# Mutations in a minibinder against a DUF1508 domain-containing protein

The target was a DUF1508 domain-containing protein from Dermacoccaceae.

Target sequence: MSTTTPDTAAHTRDEVCAFLKVRFSGERRFVFVTPSYGTTRLKFHAAMIPTRARAIAAAEAQLEHASEYGIEAVAVMQGGRRVFHRLAATAKEAAR

Starting binder sequence: SPPREFFIERKGDYLVARSEDGREIARMDIRKKEVRIIDKEFIPEEERIVARLKWMLYLLRSQ

A model of the two together, with the target as the first chain:
């Protein structure tokens, strides 16, 4: 009887999909963007972005207008890990 | 005093800002791009609220 490797674990969408987080000026915590174009602290409500690359591109796009919208940082979560994090230029200066 | 946290949700033709306790504090008419502050305690936060509502409108229209 052969010892089998574990069956390929079925990847949940939570483990495969990425999530965009943003931290705004004057606030300590990141919030998620929701599929209904809102914000939430709860990952359960967060929009699922199909790939890490698309989520990072979306995060980088927010930095382009960060001072206009009061964005201090962006991050991307995937599989329970923060796989991307960047401070807006203005917030990086303030944090020094 | 420290800035109060608030969150955005879409409600039909409006983007609505809510405080942490769920109370509506402001809204933006998506078509007119007009913001109304509903909770007067948040009037000092108007600039942040408008910026965040405009950000959400930008995401909505670019998707």
């Amino acid at each position: 009887m052969s010892t089998t490797t574990p069956d390929t674990a079925a990847h949940t969408r939570d483990e495969v999909c990425a999530f965009l987080k943003v931290r705004f000026s004057g606030e300590r915590r990141f919030v998620f963007v929701t599929p209904s174009y809102g914000t939430t602290r709860l990952k359960f409500h967060a929009a699922m972005i199909p790939t890490r690359a698309r989520a990072i591109a979306a995060a980088e796009a927010q930095l382009e207008h960060a001072s206009e919208y009061g964005i201090e940082a962006v991050a991307v979560m995937q599989g329970g890990r923060r796989v991307f994090h960047r401070l807006a230029a203005t917030a990086k200066e303030a944090a020094r | 005093s420290p800035p109060r946290e608030f969150f955005i949700e879409r409600k039909g033709d409006y983007l609505v800002a809510r405080s942490e306790d769920g109370r509506e504090i402001a809204r933006m008419d998506i078509r007119k791009k007009e913001v109304r502050i509903i909770d007067k305690e948040f009037i000092p936060e108007e600039e942040r609220i408008v910026a965040r509502l405009k950000w959400m409108l930008y995401l909505l229209r670019s998707q």

All structures and binding outcomes described here came from computation, and none was measured.

## The binder helix

Step 1 changed Arg48 to Lys, Arg52 to Glu and Leu59 to Asp in the binder's helix, and computed binding went down sharply. Both arginines had formed salt bridges with target Glu27. Arg48 had also hydrogen-bonded to the backbone of target Ser25, and Arg52 had rested on target Phe24, while Leu59 only grazed target Val33, Tyr37 and Gln62. The variant could not be placed reliably on the target. Repulsion between Glu52 and Glu27 was a plausible cause, although the mutations were not separated.

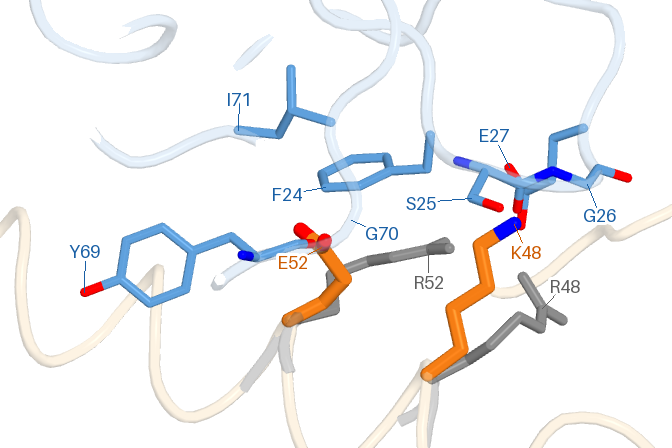
Arg52 to Glu and Arg48 to Lys, overlaid on the earlier pose near target Phe24, Ser25 and Glu27, with old side chains gray, new ones orange and target residues blue. The close-ups each come from a single predicted structure, whose polar contacts are dashed; the description keeps to bonds found in a majority of the models.

In step 2, Trp55 to Met gave a much poorer predicted binder than the starting design, which remained the current lead. The helix tryptophan had contacted target Val22, Phe24, Val33, Thr39, Tyr69 and Ile71 and hydrogen-bonded to Gln62. With methionine, no dependable binding mode emerged. A thin, flexible side chain probably could not fill this largely hydrophobic pocket, and it lacked the indole's hydrogen-bond donor.

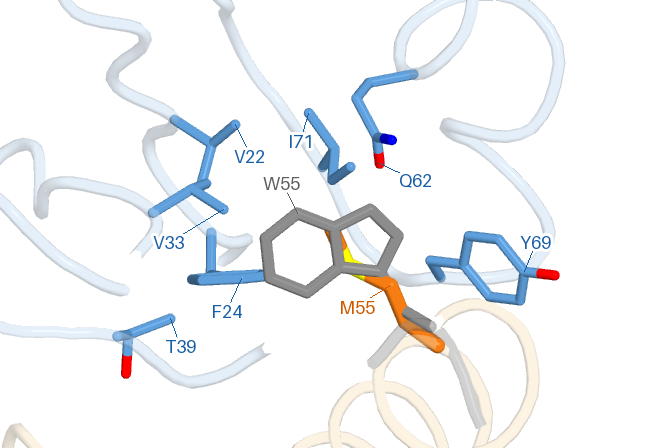
Trp55 to Met among target Val22, Phe24, Val33, Thr39, Gln62, Tyr69 and Ile71.

## Binder loop and strand positions

Step 3, Glu20 to Lys in a binder loop, produced a large predicted gain, and the variant became the current lead. Glu20 had formed a salt bridge with target Arg41, whereas Lys20 made no lasting contact with the target. The contacts did not explain why giving up this pairing helped.

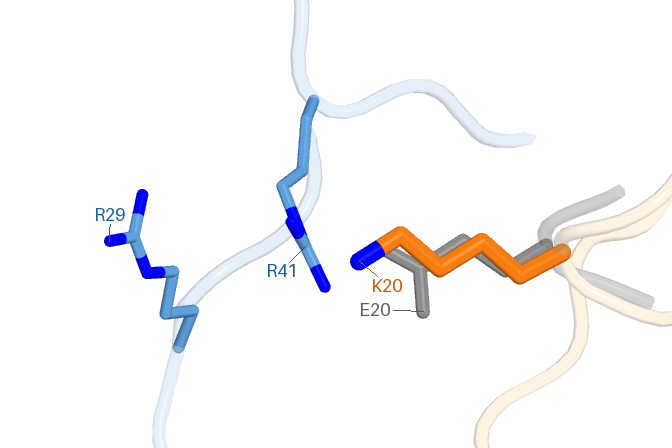
Glu20 to Lys near target Arg29 and Arg41.

Val35 to Ile, in step 4, left computed binding essentially unchanged and was not kept. This position, on the binder's fourth strand, had no persistent target contact with either side chain, so the extra carbon presumably had little to act on.

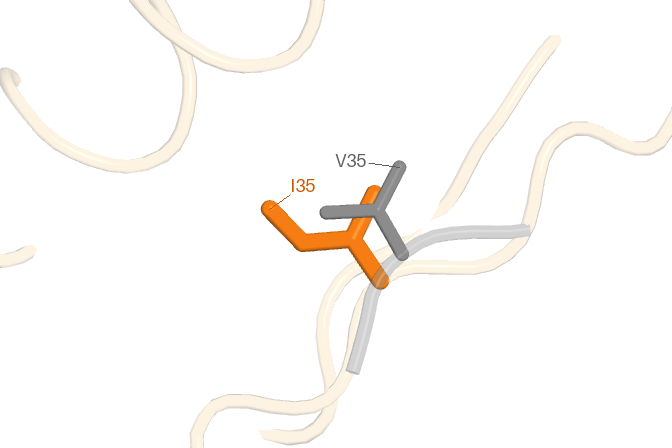
Val35 to Ile, with no target residue close enough to be drawn.

Step 5 changed Lys20 to Leu, and computed binding fell far below that of the current lead. Lys20 had held no steady contact, yet the leucine variant had no reliable placement. No lost interaction accounted for this. One possibility was that this loop position suited a charged side chain better than a hydrophobic one.

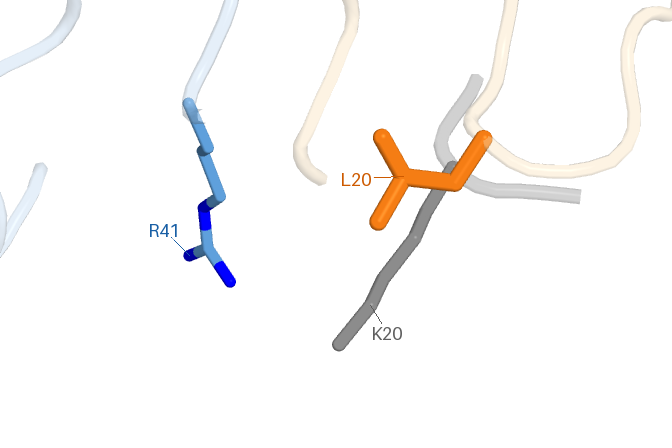
Lys20 to Leu near target Arg41.

In step 6, Ile8 to Arg brought a large predicted loss. Ile8, on the binder's first strand, had lain against target Gly38 while its backbone hydrogen-bonded to target Thr39, pairing the edges of the binder and target strands. The arginine variant's position on the target was uncertain. A long, charged side chain may have been hard to accommodate where the backbones ran so close.

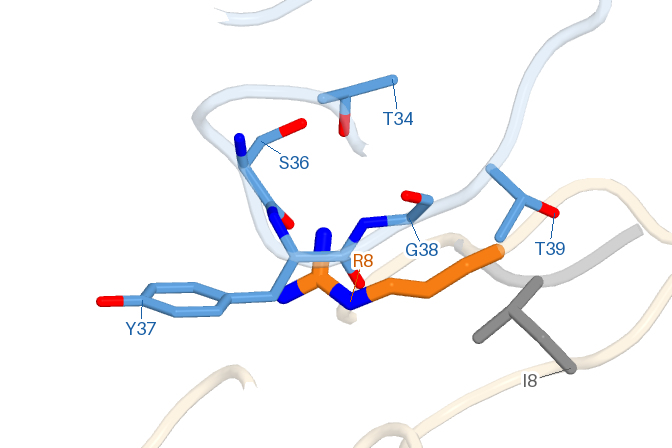
Ile8 to Arg, overlaid on the earlier pose beside target Tyr37, Gly38 and Thr39.

## Around the target's Tyr37 to Thr39 strand

Step 7 combined Pro3 to Lys, Met56 to Arg and Leu59 to Glu, and the result was a far poorer predicted binder. Pro3, near the binder's N terminus, had touched target Gly26. In the helix, Met56 had covered target Tyr37 and Gly38, and Leu59 had brushed Val33, Tyr37 and Gln62. No convincing complex was obtained. Each mutation put a charge in place of a nonpolar contact, and any of them could have contributed.

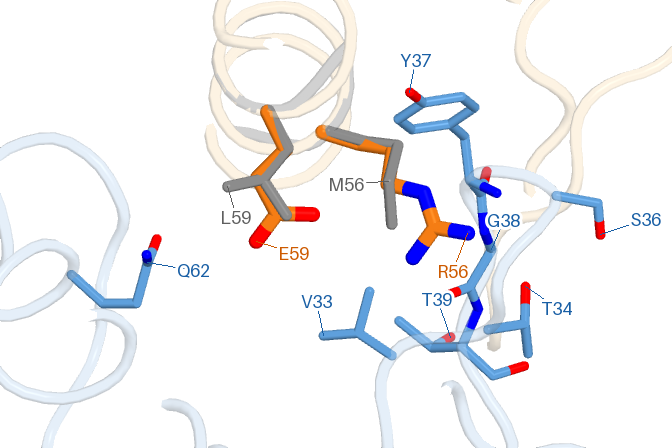
Leu59 to Glu and Met56 to Arg, overlaid on the earlier pose near target Val33, Tyr37, Gly38 and Gln62.

With Ile8 to Leu, Glu45 to Tyr and Arg52 to Gln in step 8, computed binding dropped steeply. The mutations altered the strand residue beside target Gly38 and Thr39, a helix position with no steady target contact, and the arginine that had engaged target Phe24 and Glu27. The variant had no trustworthy pose, and this step alone could not show which mutation was responsible.

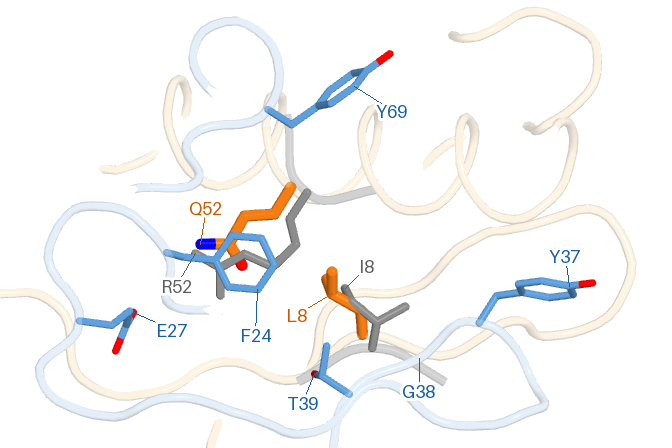
Ile8 to Leu and Arg52 to Gln, with target Phe24, Glu27, Gly38 and Thr39.

Step 9 made Ile8 to Leu on its own, giving a much better predicted binder that became the current lead. Leu8 kept the contact with target Gly38 and the backbone hydrogen bonds to Thr39. Elsewhere, binder Phe7 gained contact with Thr39, and Leu59 settled against target Tyr37. Removing the branch next to the backbone may have let the binder sit more snugly. The loss in step 8 therefore probably involved Tyr45, Gln52 or their combination with the leucine.

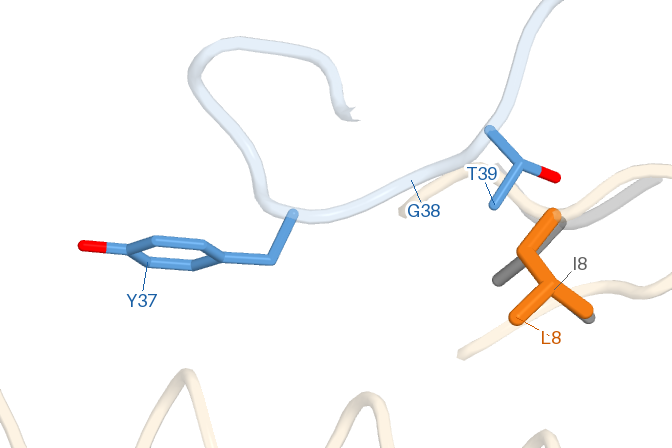
Ile8 to Leu beside target Tyr37, Gly38 and Thr39.

Met56 to Lys followed in step 10, with a large predicted loss. The helix methionine had lain over target Tyr37 and Gly38, and the lysine variant could not be docked with confidence. Because the side chains were similar in length, the likely problem was a charge on a surface that suited nonpolar packing. The same reasoning fitted the arginine placed here in step 7.

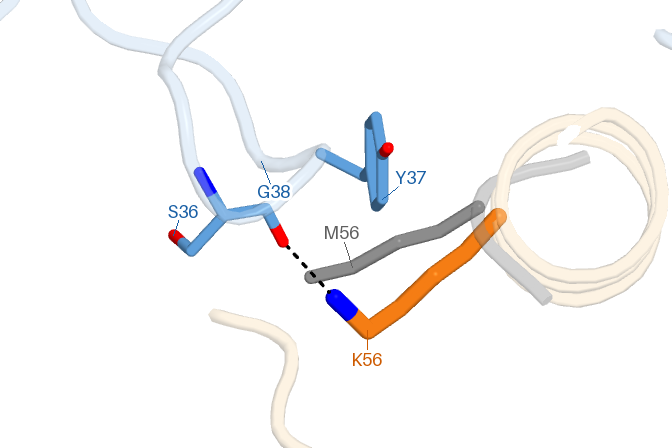
Met56 to Lys next to target Ser36, Tyr37 and Gly38.

## The helix face beside target Tyr69

In step 11, Tyr58 to His made no appreciable difference to computed binding, and the current lead was retained. Tyr58 had touched target His65 and Tyr69, while the smaller histidine ring kept only Tyr69. The contact with His65 thus appeared dispensable.

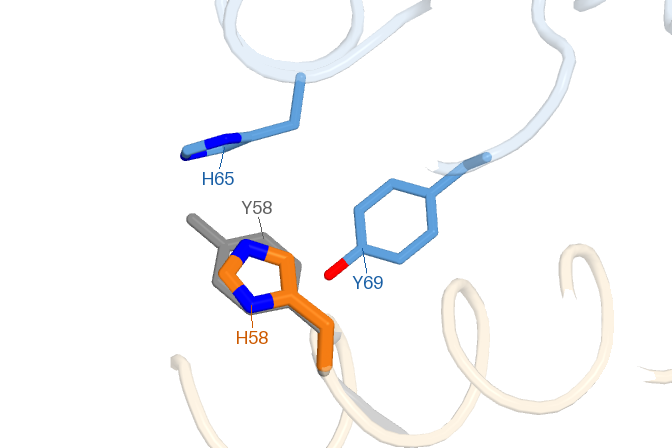
Tyr58 to His beside target His65 and Tyr69.

Step 12 replaced Ala51 with Tyr, and computed binding went down heavily. The alanine's methyl group had sat directly against target Tyr69, and the variant lacked a well-defined binding mode. There was probably too little room between the binder helix and that ring for another aromatic side chain.

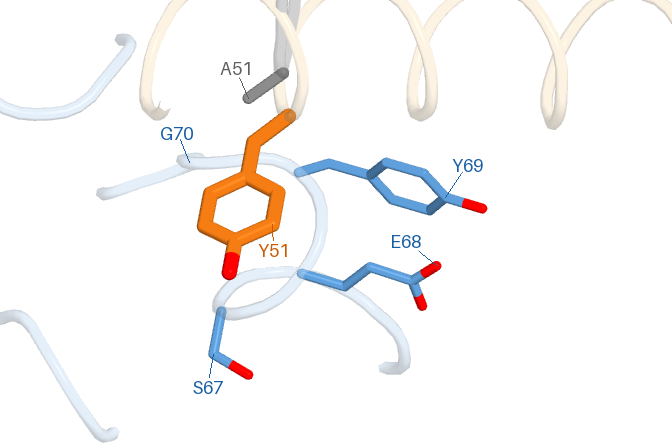
Ala51 to Tyr near target Glu68 and Tyr69.

Ala51 to Phe, in step 13, also gave a far poorer predicted binder. Where alanine had fitted closely against target Tyr69, phenylalanine only skimmed Glu68 and Tyr69. Since the loss occurred with or without a hydroxyl group, bulk was the likelier cause at this position.

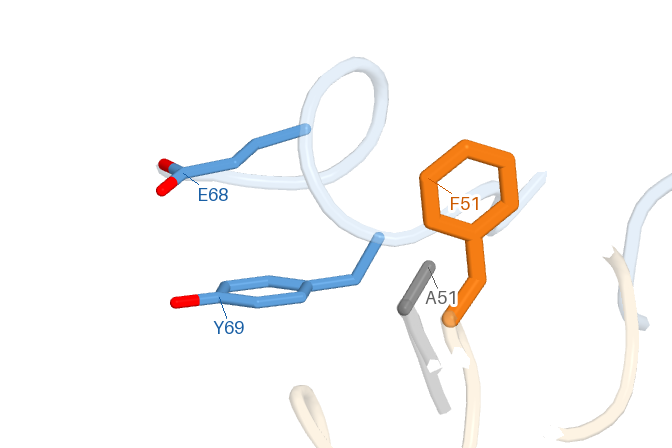
Ala51 to Phe near target Glu68 and Tyr69.

## The strand pairing and the interface rim

Step 14 introduced Leu8 to Asn, Arg23 to Lys and Leu60 to Ile, and computed binding went up, making this variant the current lead. Asn8 preserved the backbone pairing and the contact with target Gly38, and it added packing and a side-chain hydrogen bond to Thr39. Loop position 23 had no steady target contact before or after, and Ile60 in the helix met target Tyr37 as leucine had. The new hydrogen bond was an attractive explanation, but the gain could be assigned only to the mutations together.

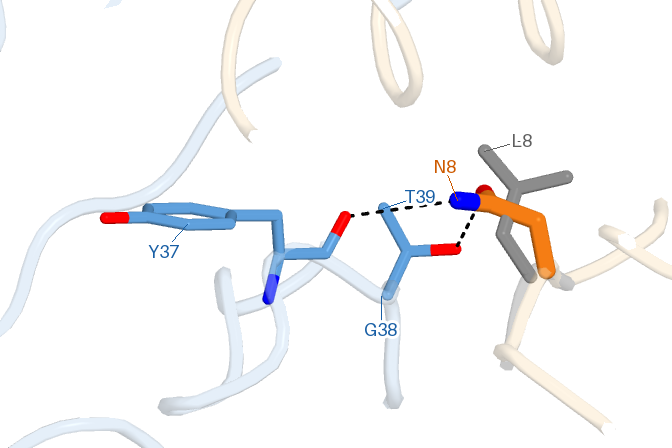
Leu8 to Asn beside target Tyr37, Gly38 and Thr39.

In step 15, Glu46 to Arg yielded neither a clear predicted gain nor a loss and was not carried forward. Neither side chain at this helix position engaged the target consistently, which probably explained why a charge reversal was tolerated.

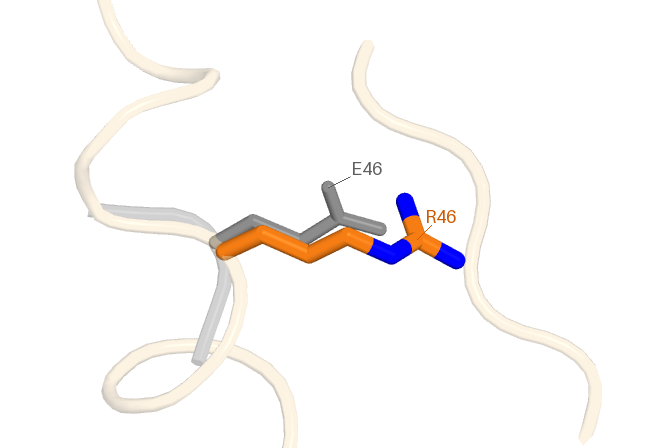
Glu46 to Arg, with no target residue within drawing range.

Step 16 combined Glu9 to Asp, Arg52 to Gln and Tyr58 to His. Computed binding stayed about level, so the current lead stood. Strand residue 9 still only grazed target Gly38, and now Ser36 as well. Gln52 remained on target Phe24 and replaced the salt bridge to Glu27 with a hydrogen bond, while His58 kept target Tyr69 but lost His65.

Elsewhere, binder Arg48 gained packing against Glu27, and binder Glu5 no longer sat close to that like charge. However, Pro3 left target Gly26, and Asn8 lost its side-chain hydrogen bond to Thr39. These shifts may have offset one another. The tolerance of Gln52 here cast more suspicion on Tyr45 in step 8, although the surrounding sequences differed.

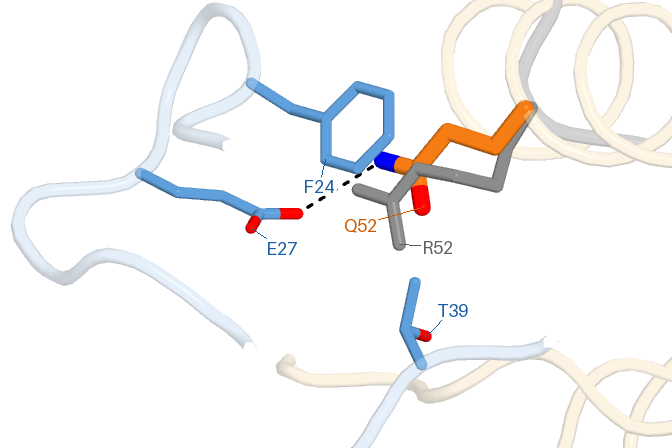
Arg52 to Gln near target Phe24, Glu27 and Thr39.

Lys20 to Glu, in step 17, restored the original loop residue with little change in computed binding, and it was not kept. Glu20 formed salt bridges with target Arg29 and Arg41, where lysine had made no steady contact, and binder Glu5 came to rest against target Glu27. The large advantage of lysine in step 3 thus did not recur in this background. The contacts did not explain the difference, but in neither step did salt bridges from position 20 bring a predicted gain.

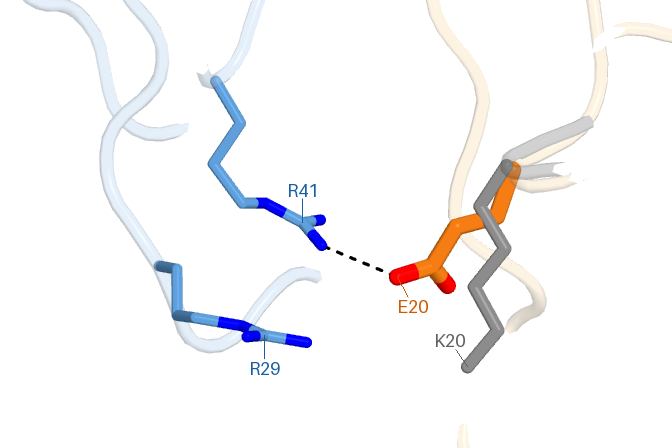
Lys20 to Glu near target Arg29 and Arg41.

Step 18 changed Glu9 to Asp, Arg48 to Asp and Leu59 to Ile, and a large predicted loss followed. Asp9 gained a hydrogen bond to target Ser36, and Ile59 stayed against target Tyr37. Asp48, however, lost both the salt bridge to target Glu27 and the hydrogen bond to the Ser25 backbone. Replacing a positive side chain with a negative one beside this acidic loop was the most plausible cause, though it was not tested alone.

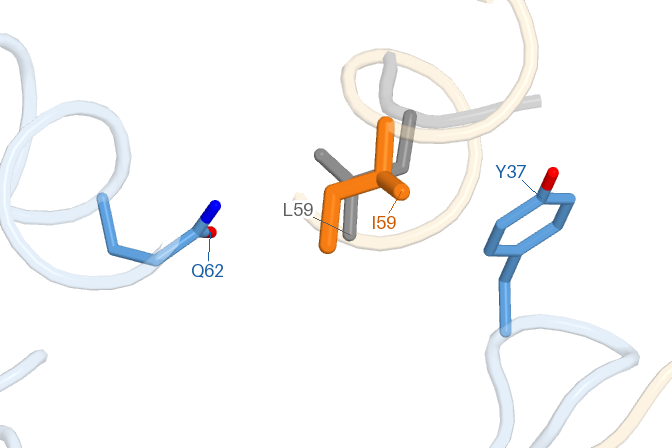
Leu59 to Ile beside target Tyr37 and Gln62.

## The resulting complex

The best design was that of step 14, a far better predicted binder than the starting design, with a confidently modelled interface. Relative to the start, it carried Ile8 to Asn, Glu20 to Lys, Arg23 to Lys and Leu60 to Ile.

Final binder sequence: SPPREFFNERKGDYLVARSKDGKEIARMDIRKKEVRIIDKEFIPEEERIVARLKWMLYLIRSQ

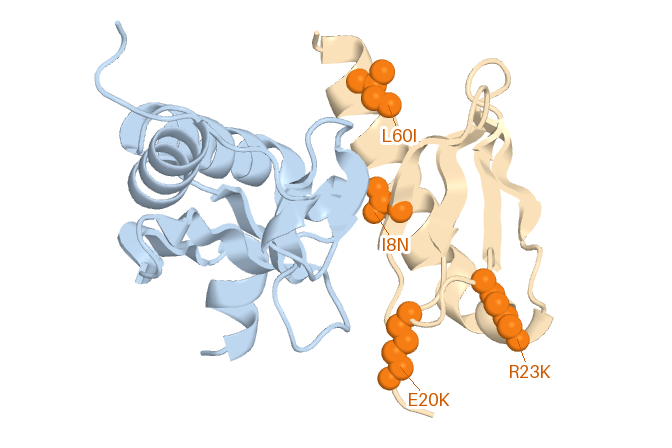
The whole final complex, with the target pale blue, the binder pale orange and the side chains that differ from the start as orange spheres.

## What the predictions favored against this target

The predictions favored a large aromatic anchor, Trp55, lying against target Phe24, Val33, Thr39, Tyr69 and Ile71 and hydrogen-bonding to Gln62. Methionine was no substitute. Beside target Tyr69, position 51 needed to stay small, whereas position 58 accepted tyrosine or histidine. Target Tyr37 was covered by nonpolar Met56, Leu59 and Ile60, together with Gln63. Charge was disfavored at position 56, and acids at position 59 appeared only in poorer combinations.

The binder's first strand paired with the backbone of target Thr39, with Phe7 against target Val31 and Thr39 to Arg41. At position 8, leucine was favored over isoleucine, asparagine belonged to the best combination, and arginine was one to avoid.

Near target Glu27, the predictions favored keeping Arg48, with arginine or possibly glutamine at position 52. Variants with an acid at either position were much poorer predicted binders, though each carried other mutations. Position 20 accepted lysine or, depending on the background, glutamate, but not leucine. Positions 35 and 46 tolerated the mutations tried, but the result at position 20 showed that a residue without target contacts could still matter to computed binding.